Designing an antibody Fv against a molluscan nuclear receptor

A leucine on one of the target's helices sits at the heart of this site, with an arginine and an aspartate close by. The target is a nuclear receptor domain-containing protein from Mollusca, and the sequence may represent just one of its domains.

Target sequence: MATDIVTAERPVNCKKSDAVCLVCGDRASGKHYGVLSCDGCRGFFKRSIRRNLDYVCKESGACVVDIARRNQCQACRFRKCLDMKMNKDGE

Starting antibody Fv: VH: QVQLVESGPGRVKPSQTLSLTCTVSGDSVSKSFVFNNWIRQPAGKELEWIGRIFGASLTDYNPSLKSRVTISVDRSKNEFSLTLNSVTAADTAVYFCGREEALENSYYWGQGTLVTVSS VL: AIQMTQSPSTLSASVGDRVTITCRASQDIRKFLAWYQQKPGKAPKLLIYDASKLQSGVPTRFSGSGSGTEFTLTISSLQPDDFASYYCQQTYSGYTFGRGTKVEIK

Every structure here, like every gain, loss or lack of change, is a computational estimate rather than a measurement. Binder residues are marked heavy or light, all others belong to the target, and numbering runs sequentially along each chain instead of following an antibody scheme. Each trial is made on, and compared with, the best design so far, called the template.

At the start, heavy F35, heavy F54 and heavy L103 surround that central leucine, target L82. Heavy R52 forms a salt bridge with target D83, and light F32 rests against target K85.

How would you characterise the impact of heavy S32F, heavy S57F and heavy D60N on the bound state? It is predicted to be destabilised, so the starting design remains the template. In CDR-H1, heavy S32 hydrogen-bonds to the backbone of target L53, whereas phenylalanine lies against I49, N52, L53 and F78. In CDR-H2, heavy F57 extends a faint contact with target C57 into packing on V56, C57 and G61, and heavy N60 removes a negative charge near D83. These changes look helpful locally, but the pose shifts, which may mean the added rings do not fit the original arrangement.

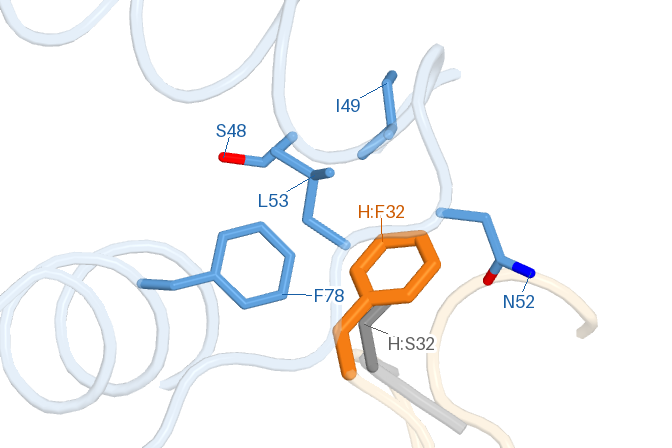
Heavy S32F is shown with target S48, I49, N52, L53 and F78, with the old side chain gray, the new one orange and the target's residues blue. In every panel, a dashed line is a polar contact in that particular model; the discussion ignores those that don't recur across predictions.

What is the impact of heavy S30R and heavy F35W on binding strength? Predicted binding strength decreases, and neither is kept. Heavy R30 makes a salt bridge with target D54, which serine only grazes, and heavy W35 reaches R79 as well as L82. Other contacts appear, but heavy F54 loses target R79 and heavy L58 loses C76. The larger ring may displace its neighbours, although the two substitutions cannot be judged separately.

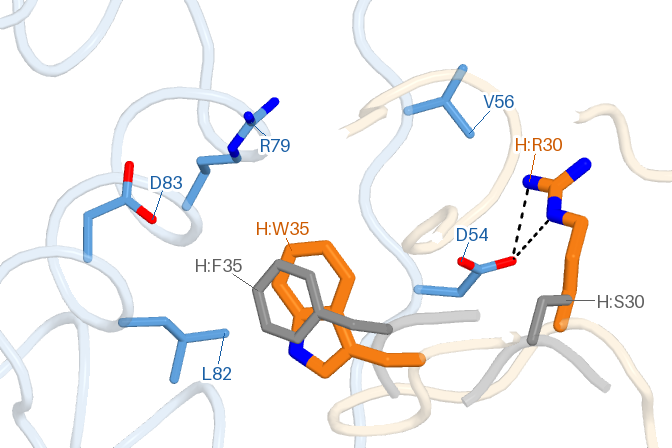
Heavy F35W and heavy S30R are shown with target D54, V56, R79, L82 and D83.

Would heavy S32K, heavy F33H and heavy L58M make the binder better? Probably, yes, and all three enter the template. Heavy K32 trades serine's hydrogen bond to the target L53 backbone for bonds to the backbone of S48 and R51, and leans on F78. Heavy H33, like the phenylalanine before it, hardly meets the target. Heavy M58 keeps leucine's contacts with target G61, A75, C76 and R79 and adds C57, plausibly because its unbranched chain reaches farther. CDR-H3 also gains backbone hydrogen bonds to target N87. The credit belongs to the set.

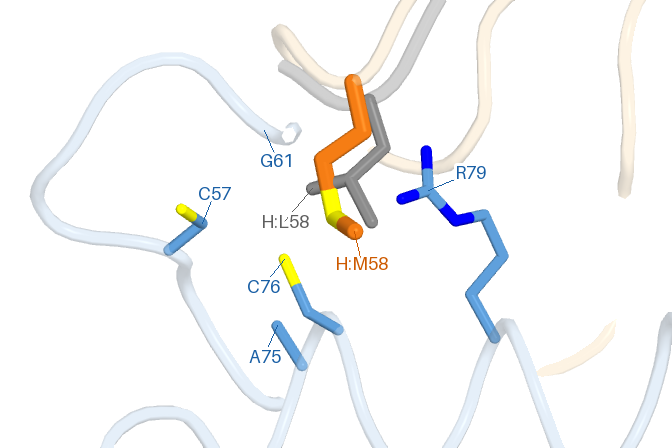
Heavy L58M is shown with target C57, G61, A75, C76 and R79.

How do heavy R52W, light R30W and light K53H affect the bound state? It is predicted to be greatly destabilised, and the template stays. Heavy R52 pairs with target D83 despite lying near the positive R79, while light R30 only brushes L22 and light K53 has no lasting contact. The variant cannot be placed reliably on the target, so its contacts are unknown. Losing the salt bridge is a reasonable suspect.

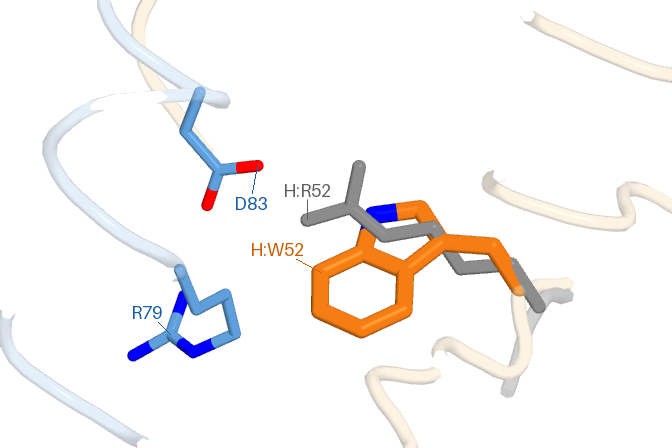
Heavy R52W is shown with target R79 and D83.

What do heavy F35D and light T91D do to binding strength? Computed binding strength falls steeply, and both are dropped. In the template, heavy F35 covers target R79 and L82, while light T91 just reaches K85. No dependable pose emerges for the variant. Aspartate might seem a good partner for these basic residues, but it is costly to bury and probably cannot replace a ring against L82.

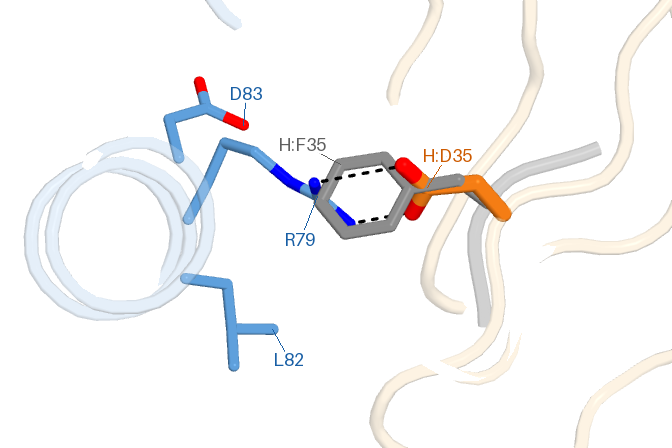
Heavy F35D is shown with target R79, L82 and D83.

Would heavy A102P and light K31F improve the binder? Probably, yes, and both are carried forward. In CDR-H3, heavy P102 retains alanine's contact with target L82 and its backbone hydrogen bond to N87, and may stiffen the loop. Light F31 lies against target K85, where the former lysine has no steady contact and could be repelled. Meanwhile, heavy K32 leaves its earlier partners for target D54 and the N52 backbone, and heavy H33 bonds to the L53 backbone. Either substitution, or both, could be responsible.

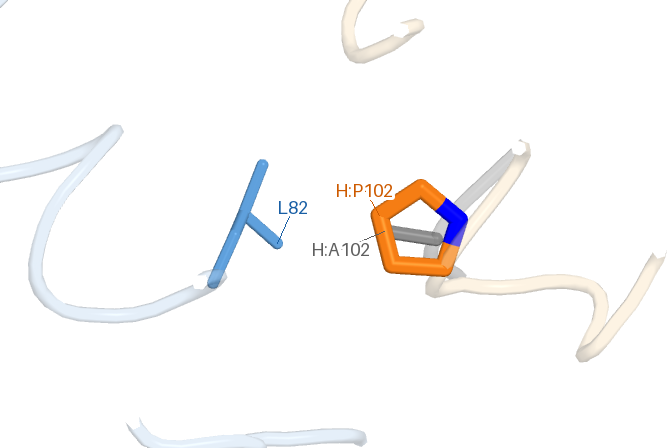
Heavy A102P is shown with target L82.

How would you describe the effect of heavy R52I and light F32L on the bound state? The modelled complex is strongly destabilised, leaving the template unchanged. Heavy I52 loses the salt bridge to target D83 and only skims R79. Light L32 keeps target M84 and K85 but lacks phenylalanine's contact with L22. The missing charge pair again seems a likely cause, and a new hydrogen bond from heavy N105 to target D89 does not make up the loss.

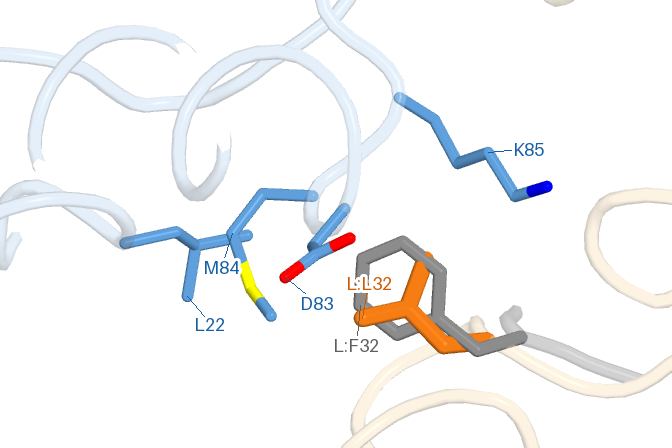
Light F32L is shown with target L22, D83, M84 and K85.

How does binding strength respond to heavy F54P and heavy P102T? It is predicted to decrease sharply, so neither is retained. Heavy F54 spans target F78, R79 and L82, and heavy P102 also meets L82. The variant has no trustworthy pose to inspect. Proline removes a broad aromatic surface and may distort CDR-H2, while threonine may loosen CDR-H3.

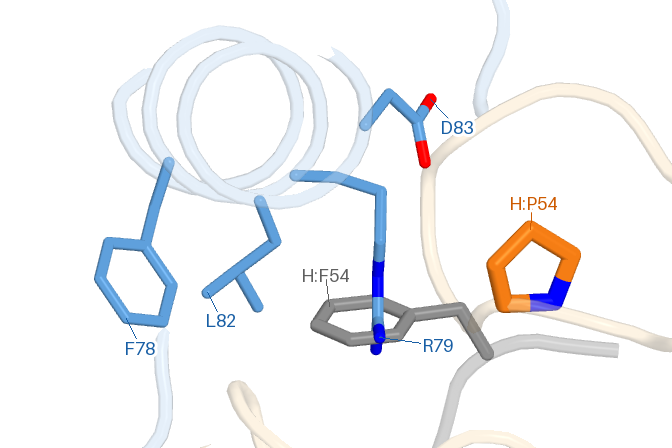
Heavy F54P is shown with target F78, R79, L82 and D83.

Would heavy H33M and heavy F35Q make a better binder? Probably not; it looks far worse, and the template stands. Heavy M33 contacts target I49, F78 and L82, but gives up histidine's hydrogen bond to the L53 backbone. Heavy Q35 scarcely reaches target L82, where phenylalanine covers both L82 and R79, and heavy F54 loses F78. Added nonpolar contact nearby apparently cannot offset these losses.

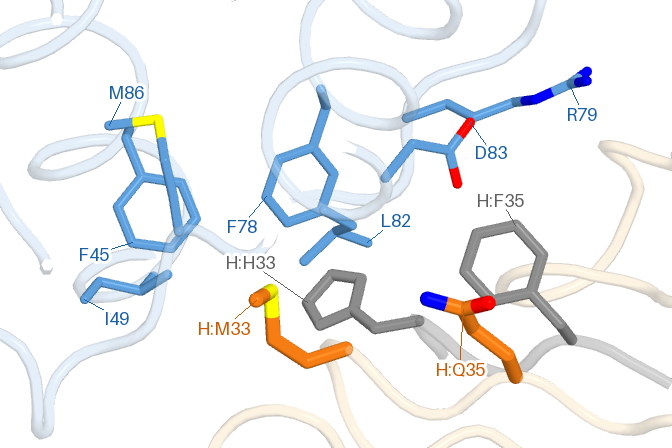
Heavy H33M and heavy F35Q are shown with target F45, I49, F78, R79, L82, D83 and M86.

What happens to the bound state with light R30Y and light F32L? It is predicted to be stabilised, and this pair of CDR-L1 substitutions joins the template. Light Y30 rests on target L22 as arginine does, and an uncharged ring may suit that leucine better. Light L32 again holds target M84 and K85 while releasing L22. Its presence in an improved design suggests that heavy R52I is the main problem in their earlier pairing.

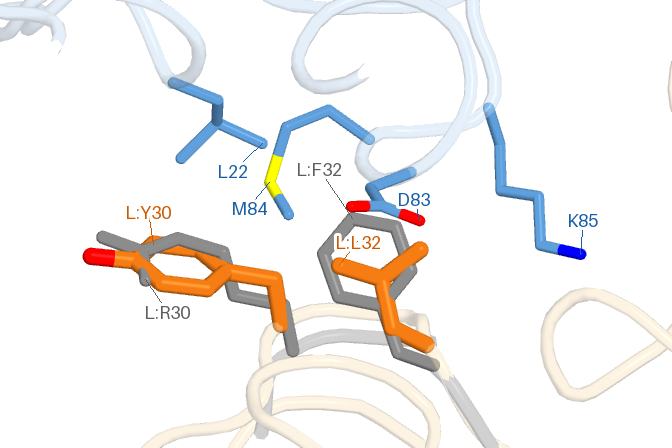
Light F32L and light R30Y are shown with target L22, D83, M84 and K85.

What is the impact of heavy G55S and light Y95H on binding strength? Predicted binding strength is essentially unaffected, and the template is retained. Neither position has a persistent target contact before or after. Elsewhere, heavy E100 gains a salt bridge with target K85, while heavy M58 loses C76 and heavy L103 loses its backbone bond to N87. These changes may roughly cancel.

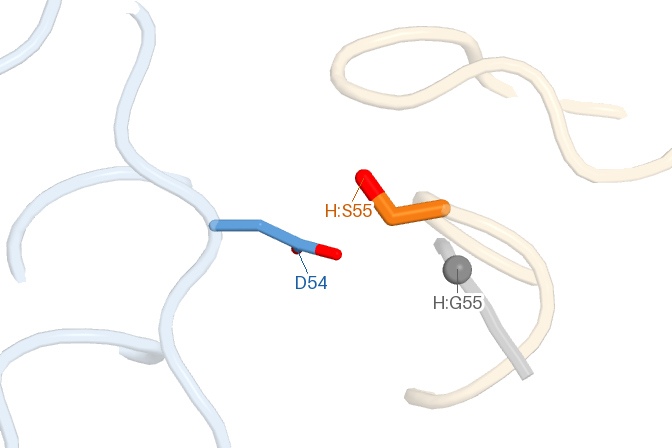
Heavy G55S is shown with target D54.

Would heavy L103F and light G94P make the binder better? Probably not; it looks worse, and both are set aside. Heavy F103 keeps leucine's packing against target F45, L82 and N87 and adds I49, but loses the backbone hydrogen bond to N87. Neighbouring heavy P102 loses its hold on target L82 and N87, and heavy H33 its bond to L53. The ring may push CDR-H3 out of position. Light position 94 stays clear of the target, though proline there could act indirectly.

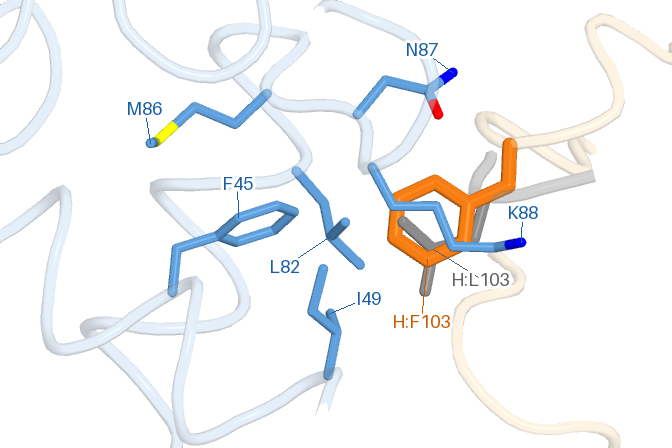
Heavy L103F is shown with target F45, I49, L82, M86, N87 and K88.

How would you characterise the impact of light Y30I and light S93I on the bound state? Its computed stability is about the same, so the template does not change. Light I30 takes over tyrosine's contact with target L22, and light position 93 makes no steady contact in either form. Light D50 gains a salt bridge with target K85 without evident benefit. Target L22 seems not to require an aromatic partner.

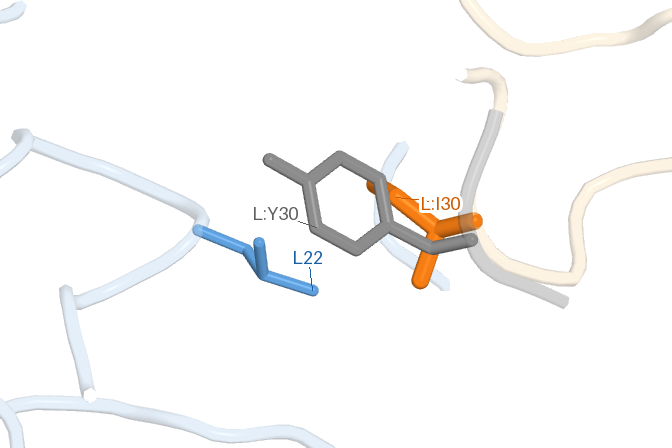
Light Y30I is shown with target L22.

What do heavy F54E and heavy L103Y do to binding strength? It is expected to drop a long way, and neither is adopted. Heavy E54 still lies against target R79, but forms no salt bridge and abandons F78 and L82. Heavy Y103 preserves leucine's contacts, including the bond to target N87, although heavy P102 slips off L82. Lost nonpolar cover on this helix is the likely explanation, and both substitutions may contribute.

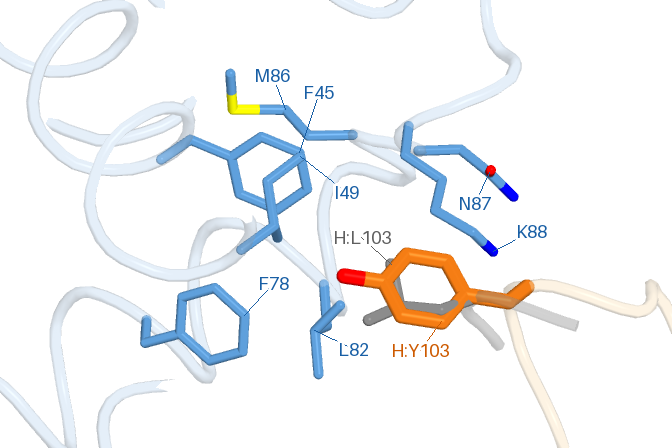
Heavy L103Y is shown with target F45, I49, F78, L82, M86, N87 and K88.

Would heavy F35Q, heavy N105V and light Y30L improve the binder? Probably not; it looks much worse, and none is kept. Heavy Q35 again gives up the ring's packing on target R79 and L82, merely grazing L82 and D83. Heavy V105 cannot make asparagine's hydrogen bond to target D89, while light L30 maintains contact with L22. Heavy F35Q now accompanies large losses with different partners, which implicates it without isolating it.

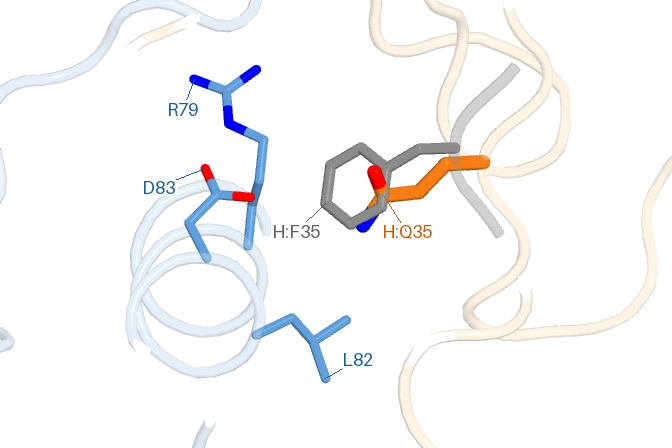
Heavy F35Q is shown with target R79, L82 and D83.

How do heavy M58D, heavy L103H and light Y30V affect the bound state? It is predicted to be severely destabilised, and the template holds. Heavy D58 only skirts the patch that methionine fills around target C57, G61, A75 and R79. Heavy H103 loses leucine's close fit against target F45, L82 and N87, along with the backbone hydrogen bond. Light V30 still meets target L22, so the likelier cause is placing polar side chains on two largely nonpolar patches.

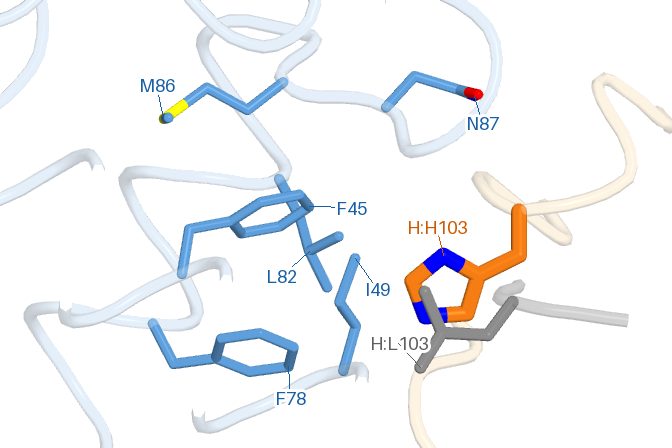
Heavy L103H is shown with target F45, I49, F78, L82, M86 and N87.

The best design overall carries heavy S32K, heavy F33H, heavy L58M, heavy A102P, light R30Y, light K31F and light F32L. It is predicted to be far better than the start, and its interface is modelled with confidence.

Final sequence: VH: QVQLVESGPGRVKPSQTLSLTCTVSGDSVSKKHVFNNWIRQPAGKELEWIGRIFGASMTDYNPSLKSRVTISVDRSKNEFSLTLNSVTAADTAVYFCGREEPLENSYYWGQGTLVTVSS VL: AIQMTQSPSTLSASVGDRVTITCRASQDIYFLLAWYQQKPGKAPKLLIYDASKLQSGVPTRFSGSGSGTEFTLTISSLQPDDFASYYCQQTYSGYTFGRGTKVEIK

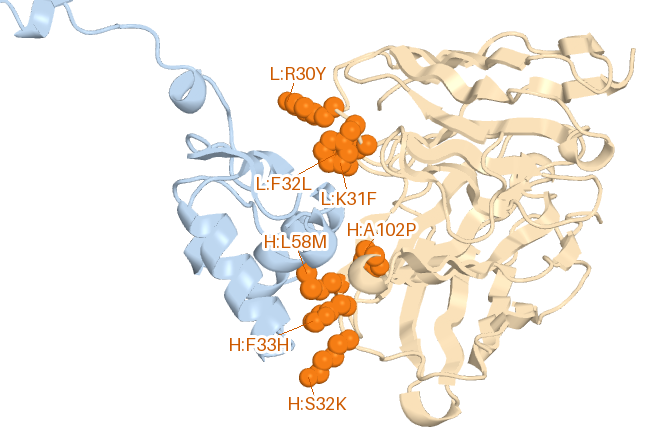
The whole final complex is shown with the target pale blue, the binder pale orange and the side chains that differ from the start as orange spheres.

The predictions favour a closely fitted nonpolar cover over target L82 and its neighbours: phenylalanine at heavy 35 and heavy 54, proline at heavy 102 and leucine at heavy 103, with methionine at heavy 58 stretching from R79 to C57. Around this core, they favour heavy R52 paired with target D83 and the CDR-H3 backbone bonded to N87. Heavy K32 and heavy H33 add hydrogen bonds to the target backbone, and heavy N105 adds one to D89. On the light chain, they favour uncharged packing, with tyrosine or isoleucine at light 30 against target L22, and light F31 and light L32 against K85.

Because the substitutions come in groups, these preferences are inferences. The predictions weigh most heavily against designs that put polar or acidic side chains in the core, place proline at heavy 54 or replace heavy R52. They also disfavour those with larger rings at heavy 35 or heavy 103, even when the ring itself touches more of the target.